# Recognition of a cAMP-binding domain by a minibinder

A protein surface that mixes aliphatic side chains with charged and polar groups poses a problem of compensation. Covering the hydrocarbon is favorable, but each polar group buried alongside it gives up water and needs a new partner. The site considered here was such a surface, formed largely by strands and loops of an Algoriphagus cAMP-binding domain, of the kind found in CRP and in the regulatory subunits of cAMP-dependent protein kinases.

Target sequence: MEQDYTSLMIRDYDQLVKLPKEAYDLVIPNLILVNLKRGTVIKSQGQVDRVSRYLCEGFIGTYRFQDSEQKLFTIYKKTDTVFDETSFRSGLPSETVLKSISDVVFLEYSVDSESKLLQEHPSFTILAHKVAHRITERNSKVHSIAKLGLEKGYEILMKEFPGLEAHITNLDIGSFFGVSTRTAERWKHNLKGKGHD

Starting minibinder, 91 residues: DDADDAALIDRALDQLRANGADASVDDGGRLTIVQNGERLEVDARDVAAEIRRYLRDRFGITDPDAALEFLRENDFAPSLLRLIRRAVARQ

Here is the predicted structure of the unmutated complex.
Amino acid sequence: MEQDYTSLMIRDYDQLVKLPKEAYDLVIPNLILVNLKRGTVIKSQGQVDRVSRYLCEGFIGTYRFQDSEQKLFTIYKKTDTVFDETSFRSGLPSETVLKSISDVVFLEYSVDSESKLLQEHPSFTILAHKVAHRITERNSKVHSIAKLGLEKGYEILMKEFPGLEAHITNLDIGSFFGVSTRTAERWKHNLKGKGHD
Amino acid sequence: DDADDAALIDRALDQLRANGADASVDDGGRLTIVQNGERLEVDARDVAAEIRRYLRDRFGITDPDAALEFLRENDFAPSLLRLIRRAVARQ
């Protein structure tokens, strides 16, 4: 079971950079598999985010407080790297919350393990570069979907995040697209072919 | 605090057993886990400390009742084995 998720990550990363299979023997002992139910706070506001997370199953959201309300800022899916990158790199407290939108499975890798790996085995620097590029492209794409707004962005979001619709709340849809919860609720009710909740 | 650690260990053992491990703790606090041909022996107090540190550092959980609730609500068995291995390695 744990081996299946590690193999998933390795196969995905092999598409970015082909490394000898034994190279990952340096990584695997420092991975932690985490399996959480929907609605779990993964990282609180004010914590330093000392791990990156390879998302194997499910969806995670980044939330930011605005006027005493938690607002969904971005959404992660399978194969995404999930962390507050600024906090992870700087060691300063994060201003965001990570929370599971669905049941999730992810592989944690600490900042200390990453630093040691790259220092001792610089061949992993090419993989790290490719993953950083993927992170930048993912962030830009999700931001673009949010900026389209509910009417243009909803179907695109659900196509890009297969299965998300069954788990995400109307509150979170509203905050992601910048509309009220009631507007998001009304929009979902008006869509033909949508399953009943 | 010792009662909190005992409850945490009992919850962890339940999860390990549900995931197919043969797991027990003896009267002296020695935790034994057998799974997939691997045998681990470690002081239960060291395991409890690893779990508490992990929950605090990764999830911000410091309240003992919240820690028990977290383990009750989430399948943590794969992470528990890694934490136990860390505790064994530190012996």

None of these binders was made or assayed; all structures and outcomes were computed. Each mutant was derived from, and compared with, the best design up to that point, called the working design. All substitutions were in the binder.

## 1. Tyrosine 54 to histidine

Changing tyrosine 54 to histidine left a far weaker predicted binder, and tyrosine was kept. From the binder's second helix, Tyr54 had rested on target Ile32 and hydrogen-bonded to target Glu108. The mutant had no reliably modelled binding mode, perhaps because the shorter imidazole could not serve both partners.

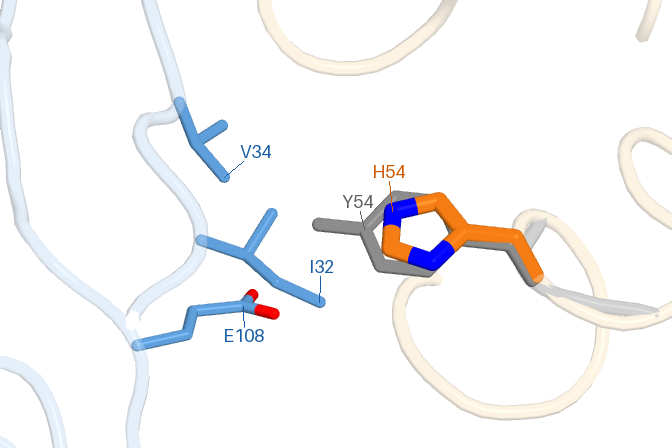
Tyrosine 54 (gray) to histidine (orange), with target Ile32, Val34 and Glu108 in blue. These views use one predicted model apiece and draw its polar contacts as dashes; the text follows the consensus of the predictions, so the two can differ.

## 2. Arginine 82 to glutamine

The arginine 82 to glutamine mutant was predicted to perform far better than the working design, and replaced it. Arg82, in the fourth helix, had formed a salt bridge with target Glu2, hydrogen-bonded to the backbone of target Leu31, and lain against that residue and Ile32. Glutamine gave up the salt bridge but kept the Leu31 bond and the Ile32 contact, adding a hydrogen bond to the backbone of target Pro29. A compact amide apparently suited this stretch of main chain better than a long cation.

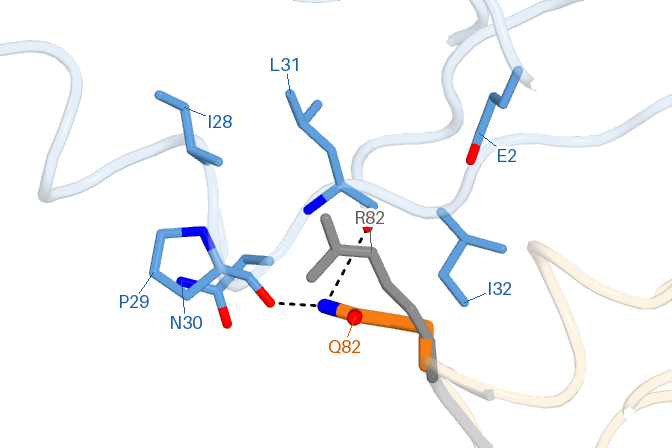
Arginine 82 to glutamine, with target Glu2, Pro29, Leu31 and Ile32.

## 3. Serine 79 to methionine

For serine 79 to methionine, the predicted outcome was a large loss of affinity, so serine stayed. In the fourth helix, Ser79 had hydrogen-bonded to the backbone of target Leu33. Methionine instead leaned on target Ile32, and binder Gln82 lost its bond to target Pro29. Added packing of binder Phe70 on target Thr40, and of binder Phe76 on target Leu36, seemingly could not repay the lost backbone bonds.

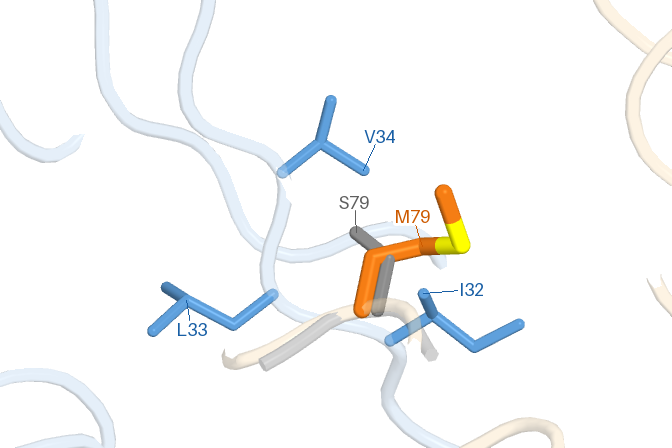
Serine 79 to methionine, beside target Ile32, Leu33 and Val34.

## 4. Phenylalanine 70 to tyrosine

Computed binding was far weaker after changing phenylalanine 70 to tyrosine, and the mutant was dropped. Phe70, in the third helix, had lain against target Leu36. The mutant could not be placed with confidence; its added hydroxyl may have lacked room or a polar partner.

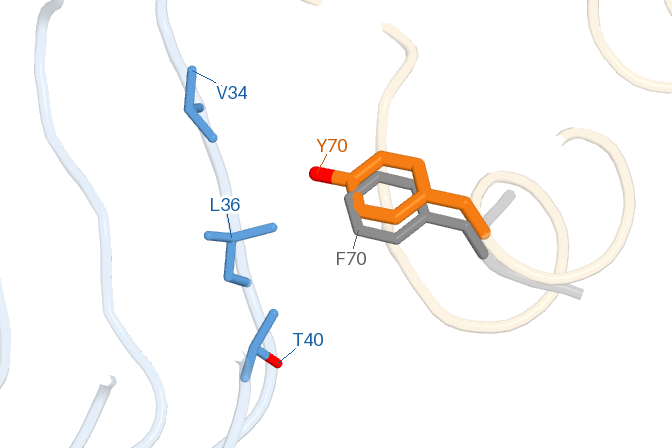
Phenylalanine 70 to tyrosine, with target Val34, Leu36 and Thr40.

## 5. Aspartate 75 to arginine

Aspartate 75 to arginine was judged unfavorable for predicted binding and was not adopted. This loop position only grazed target Asn35 with either side chain, so the contacts did not explain the loss.

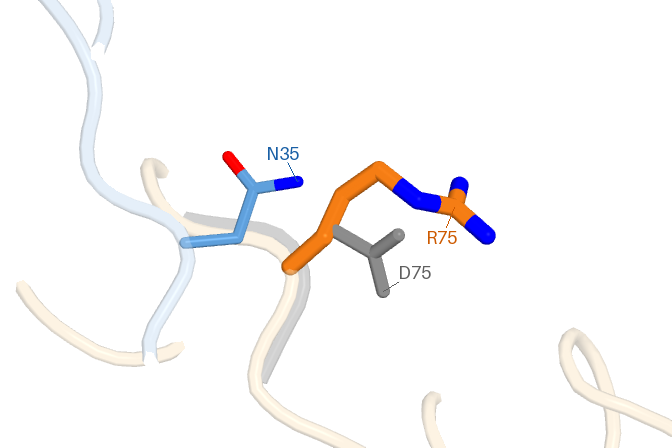
Aspartate 75 to arginine, near target Asn35.

## 6. Phenylalanine 59 to asparagine

Changing phenylalanine 59 to asparagine made the binder much weaker in prediction, and the ring was retained. From the second helix, Phe59 had covered target Leu36 and Ile42. Asparagine instead hydrogen-bonded to the backbone of target Val41, while the backbone of binder Arg56 gained a bond to target Gln47. These polar contacts appeared to be a poor exchange for burying aliphatic surface.

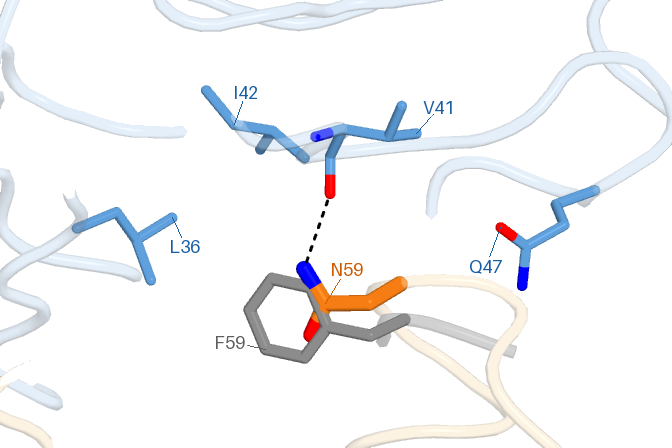
Phenylalanine 59 to asparagine, with target Leu36, Val41, Ile42 and Gln47.

## 7. Asparagine 74 to leucine

The asparagine 74 to leucine mutant was computed to perform far worse than the working design and was set aside. Asn74, in a binder loop, had contacted target Leu36 and hydrogen-bonded to the backbone of target Lys37. Leucine, similar in size but lacking a polar group, gave no dependable complex, suggesting that the hydrogen bond mattered.

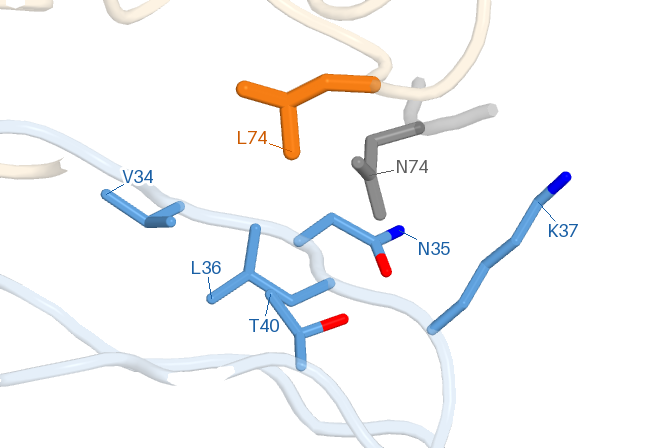
Asparagine 74 to leucine, with target Asn35, Leu36 and Lys37.

## 8. Asparagine 74 to methionine

The prediction for asparagine 74 to methionine was a large loss of affinity, and the working design stood. No trustworthy arrangement of the chains emerged. A flexible thioether might adapt to target Leu36, but presumably could not replace the amide at the backbone of target Lys37.

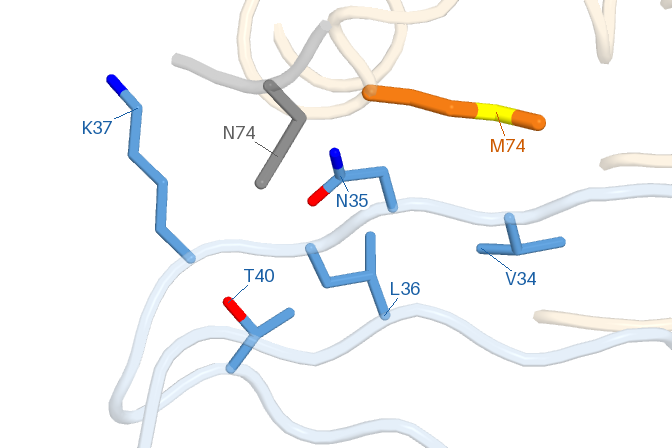
Asparagine 74 to methionine, with target Leu36, Lys37 and Thr40.

## 9. Serine 79 to phenylalanine

Modelled binding was much weaker after changing serine 79 to phenylalanine, so serine remained. The mutant's position on the target was uncertain. Like methionine, phenylalanine put bulk in place of a hydroxyl, probably obstructing the close approach to the backbone of target Leu33.

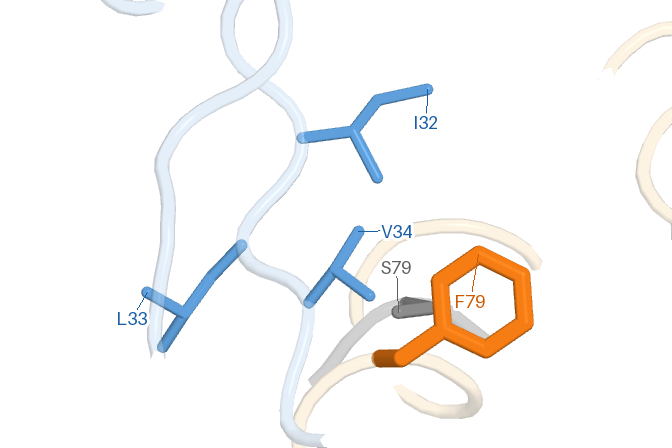
Serine 79 to phenylalanine, beside target Ile32, Leu33 and Val34.

## 10. Asparagine 74 to isoleucine

Asparagine 74 to isoleucine was assessed as strongly unfavorable for predicted binding and was discarded. No convincing complex was obtained. Branching near the main chain may have strained the loop, but loss of the bond to target Lys37 would account for leucine and methionine as well.

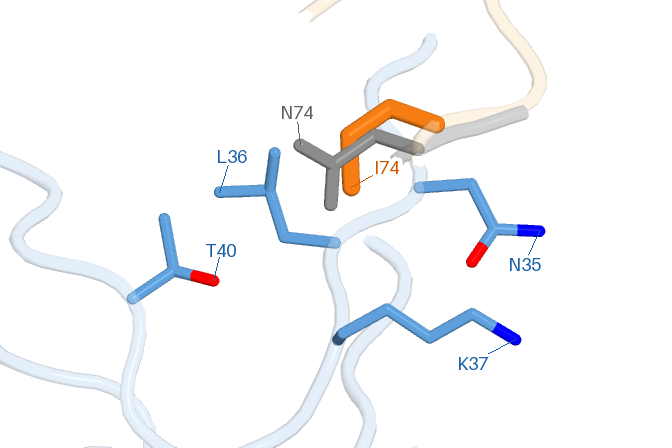
Asparagine 74 to isoleucine, with target Asn35, Leu36, Lys37 and Thr40.

## 11. Arginine 58 to alanine

Shortening arginine 58 to alanine left a far weaker predicted binder, and arginine was kept. From the second helix, Arg58 had lain against target Val51 and formed a salt bridge with target Glu108. A methyl group offered neither the reach nor the charge, which may explain why the mutant found no well-defined placement.

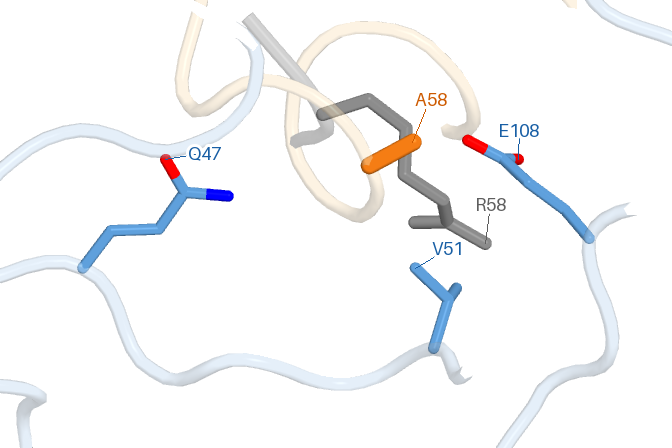
Arginine 58 to alanine, with target Gln47, Val51 and Glu108.

## 12. Proline 78 to aspartate

The proline 78 to aspartate mutant was predicted to outperform the working design and was carried forward. Pro78, in the fourth helix, had touched target Glu2 and Leu33. Aspartate kept the Leu33 contact but brought a like charge near Glu2, so the contacts did not explain the gain. Aspartate often stabilizes the first turn of a helix, and an effect within the binder was one possibility.

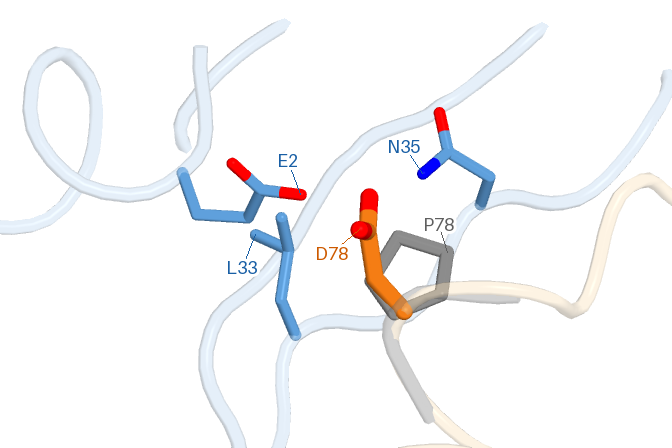
Proline 78 to aspartate, with target Glu2, Leu33 and Asn35.

## 13. Glutamine 82 to isoleucine

For glutamine 82 to isoleucine, the computed outcome was a steep fall in affinity, and glutamine stayed. The mutant could not be reliably positioned. Isoleucine might have matched target Ile32, but its side chain could not bond to the backbone of target Pro29 or Leu31. Together with the arginine result, this suggested a preference for a compact, neutral hydrogen-bond donor.

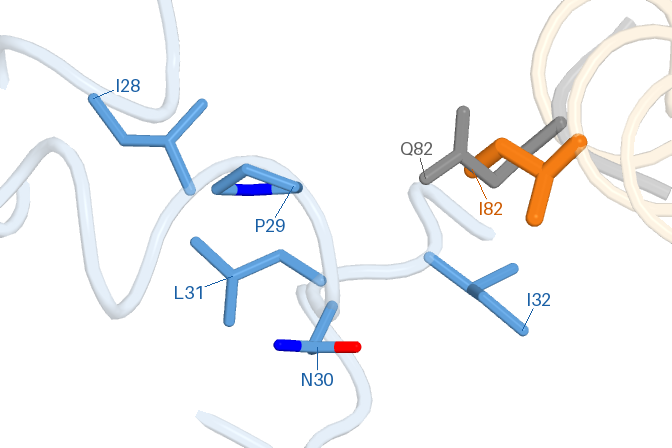
Glutamine 82 to isoleucine, with target Pro29, Leu31 and Ile32.

## 14. Asparagine 74 to aspartate

Predicted binding was far weaker after changing asparagine 74 to aspartate, and the mutant was rejected. It too lacked a dependable binding mode. Aspartate preserved shape and polarity but exchanged a donor group for a negative charge. Every replacement at this position was thus consistent with a need to donate a hydrogen bond to the backbone of target Lys37.

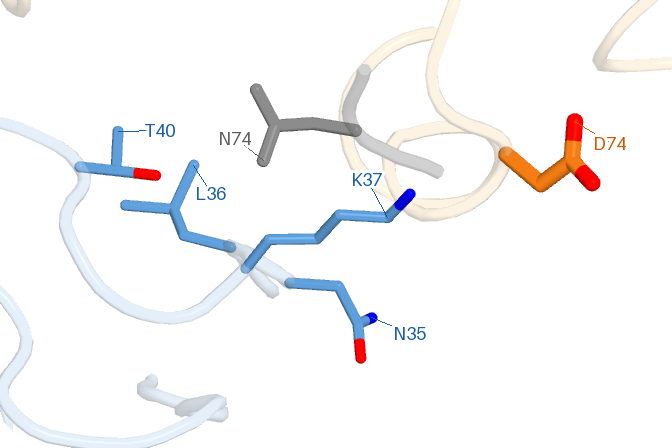
Asparagine 74 to aspartate, superimposed on the earlier design's pose, with target Asn35, Leu36, Lys37 and Thr40.

## 15. Phenylalanine 76 to methionine

Phenylalanine 76 to methionine was judged favorable for predicted binding and entered the working design. In a binder loop, Phe76 had only brushed target Val34, Asn35 and Leu36, and methionine made similarly light contact with Asn35 and Leu36. These marginal contacts gave no clear reason for the improvement.

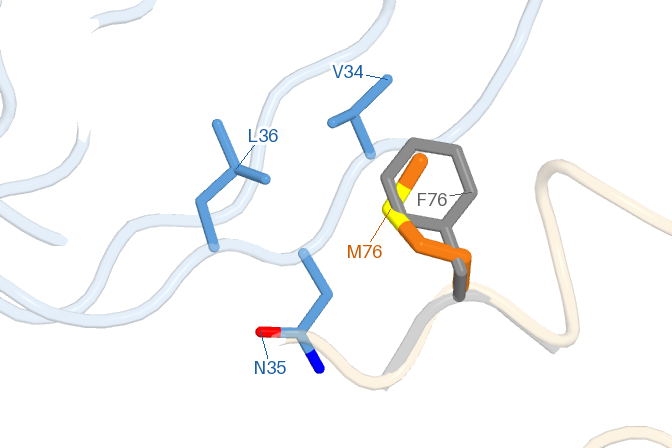
Phenylalanine 76 to methionine, near target Val34, Asn35 and Leu36.

## 16. Arginine 58 to phenylalanine

Changing arginine 58 to phenylalanine left a binder expected to be much weaker, so arginine was retained. The modelled complex was unreliable. A ring could in principle cover target Val51 but could not form a salt bridge with target Glu108. Read with the alanine mutant, this pointed to a need for charge as well as bulk.

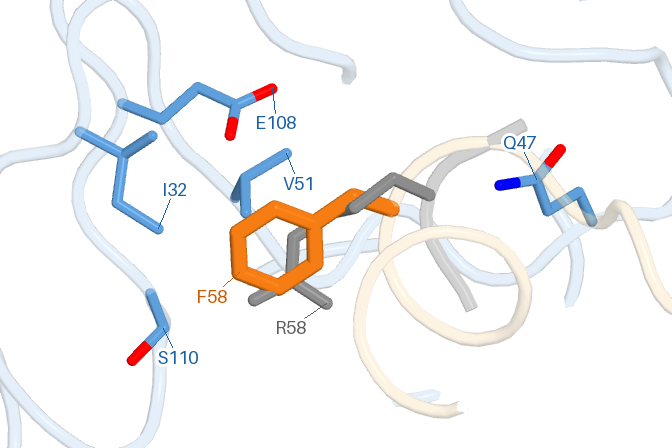
Arginine 58 to phenylalanine, with target Ile32, Gln47, Val51 and Glu108.

## 17. Isoleucine 33 to valine

The isoleucine 33 to valine mutant was predicted to perform about on par with the working design, which was left unchanged. This position, in the binder's second strand, made no persistent target contact with either residue, and the fold presumably tolerated the smaller side chain.

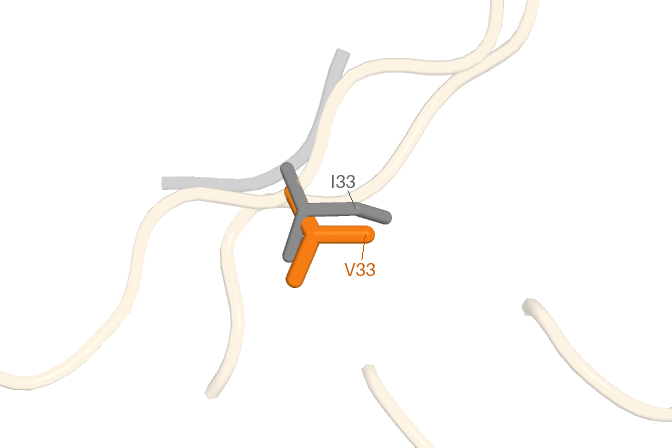
Isoleucine 33 to valine in the binder, with no target residue near enough to be drawn.

## The resulting design and the demands of the site

The best design carried arginine 82 to glutamine, proline 78 to aspartate and phenylalanine 76 to methionine. It was predicted to bind far better than the starting design, through a confidently modelled interface.

Final sequence: DDADDAALIDRALDQLRANGADASVDDGGRLTIVQNGERLEVDARDVAAEIRRYLRDRFGITDPDAALEFLRENDMADSLLQLIRRAVARQ

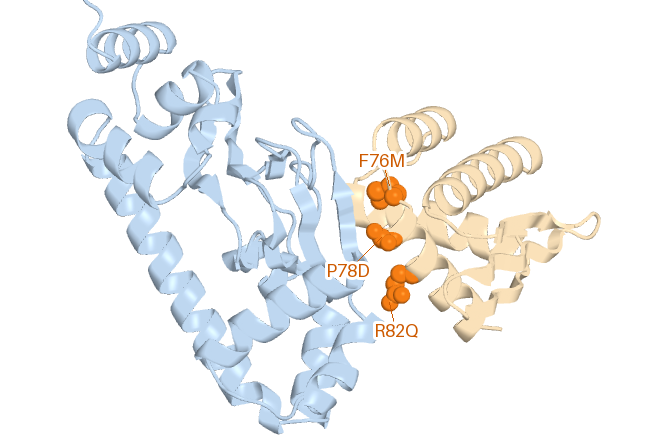
The final complex, with the target pale blue, the binder pale orange and the side chains that differ from the start as orange spheres.

The predictions favored compact, neutral polar side chains against the target's main chain: binder Asn74 at Lys37, binder Ser79 at Leu33, and binder Gln82 at Pro29 and Leu31. They favored nonpolar rings, binder Phe59 and Phe70, over the patch around target Leu36. At target Glu108 they favored binder Tyr54 and Arg58, which combined polar bonding with packing on target Ile32 and Val51, respectively. Binder Arg86 also covered target Ile32 but was never varied, while binder Met76 and Asp78 were preferred for reasons the contacts left open.

By the same predictions, the changes to avoid were hydrophobic replacement of the backbone-binding residues and, elsewhere in the binder, a carboxylate at 74, arginine at 75, a shorter ring at 54, added polarity at 59 or 70, and loss of the cation at 58.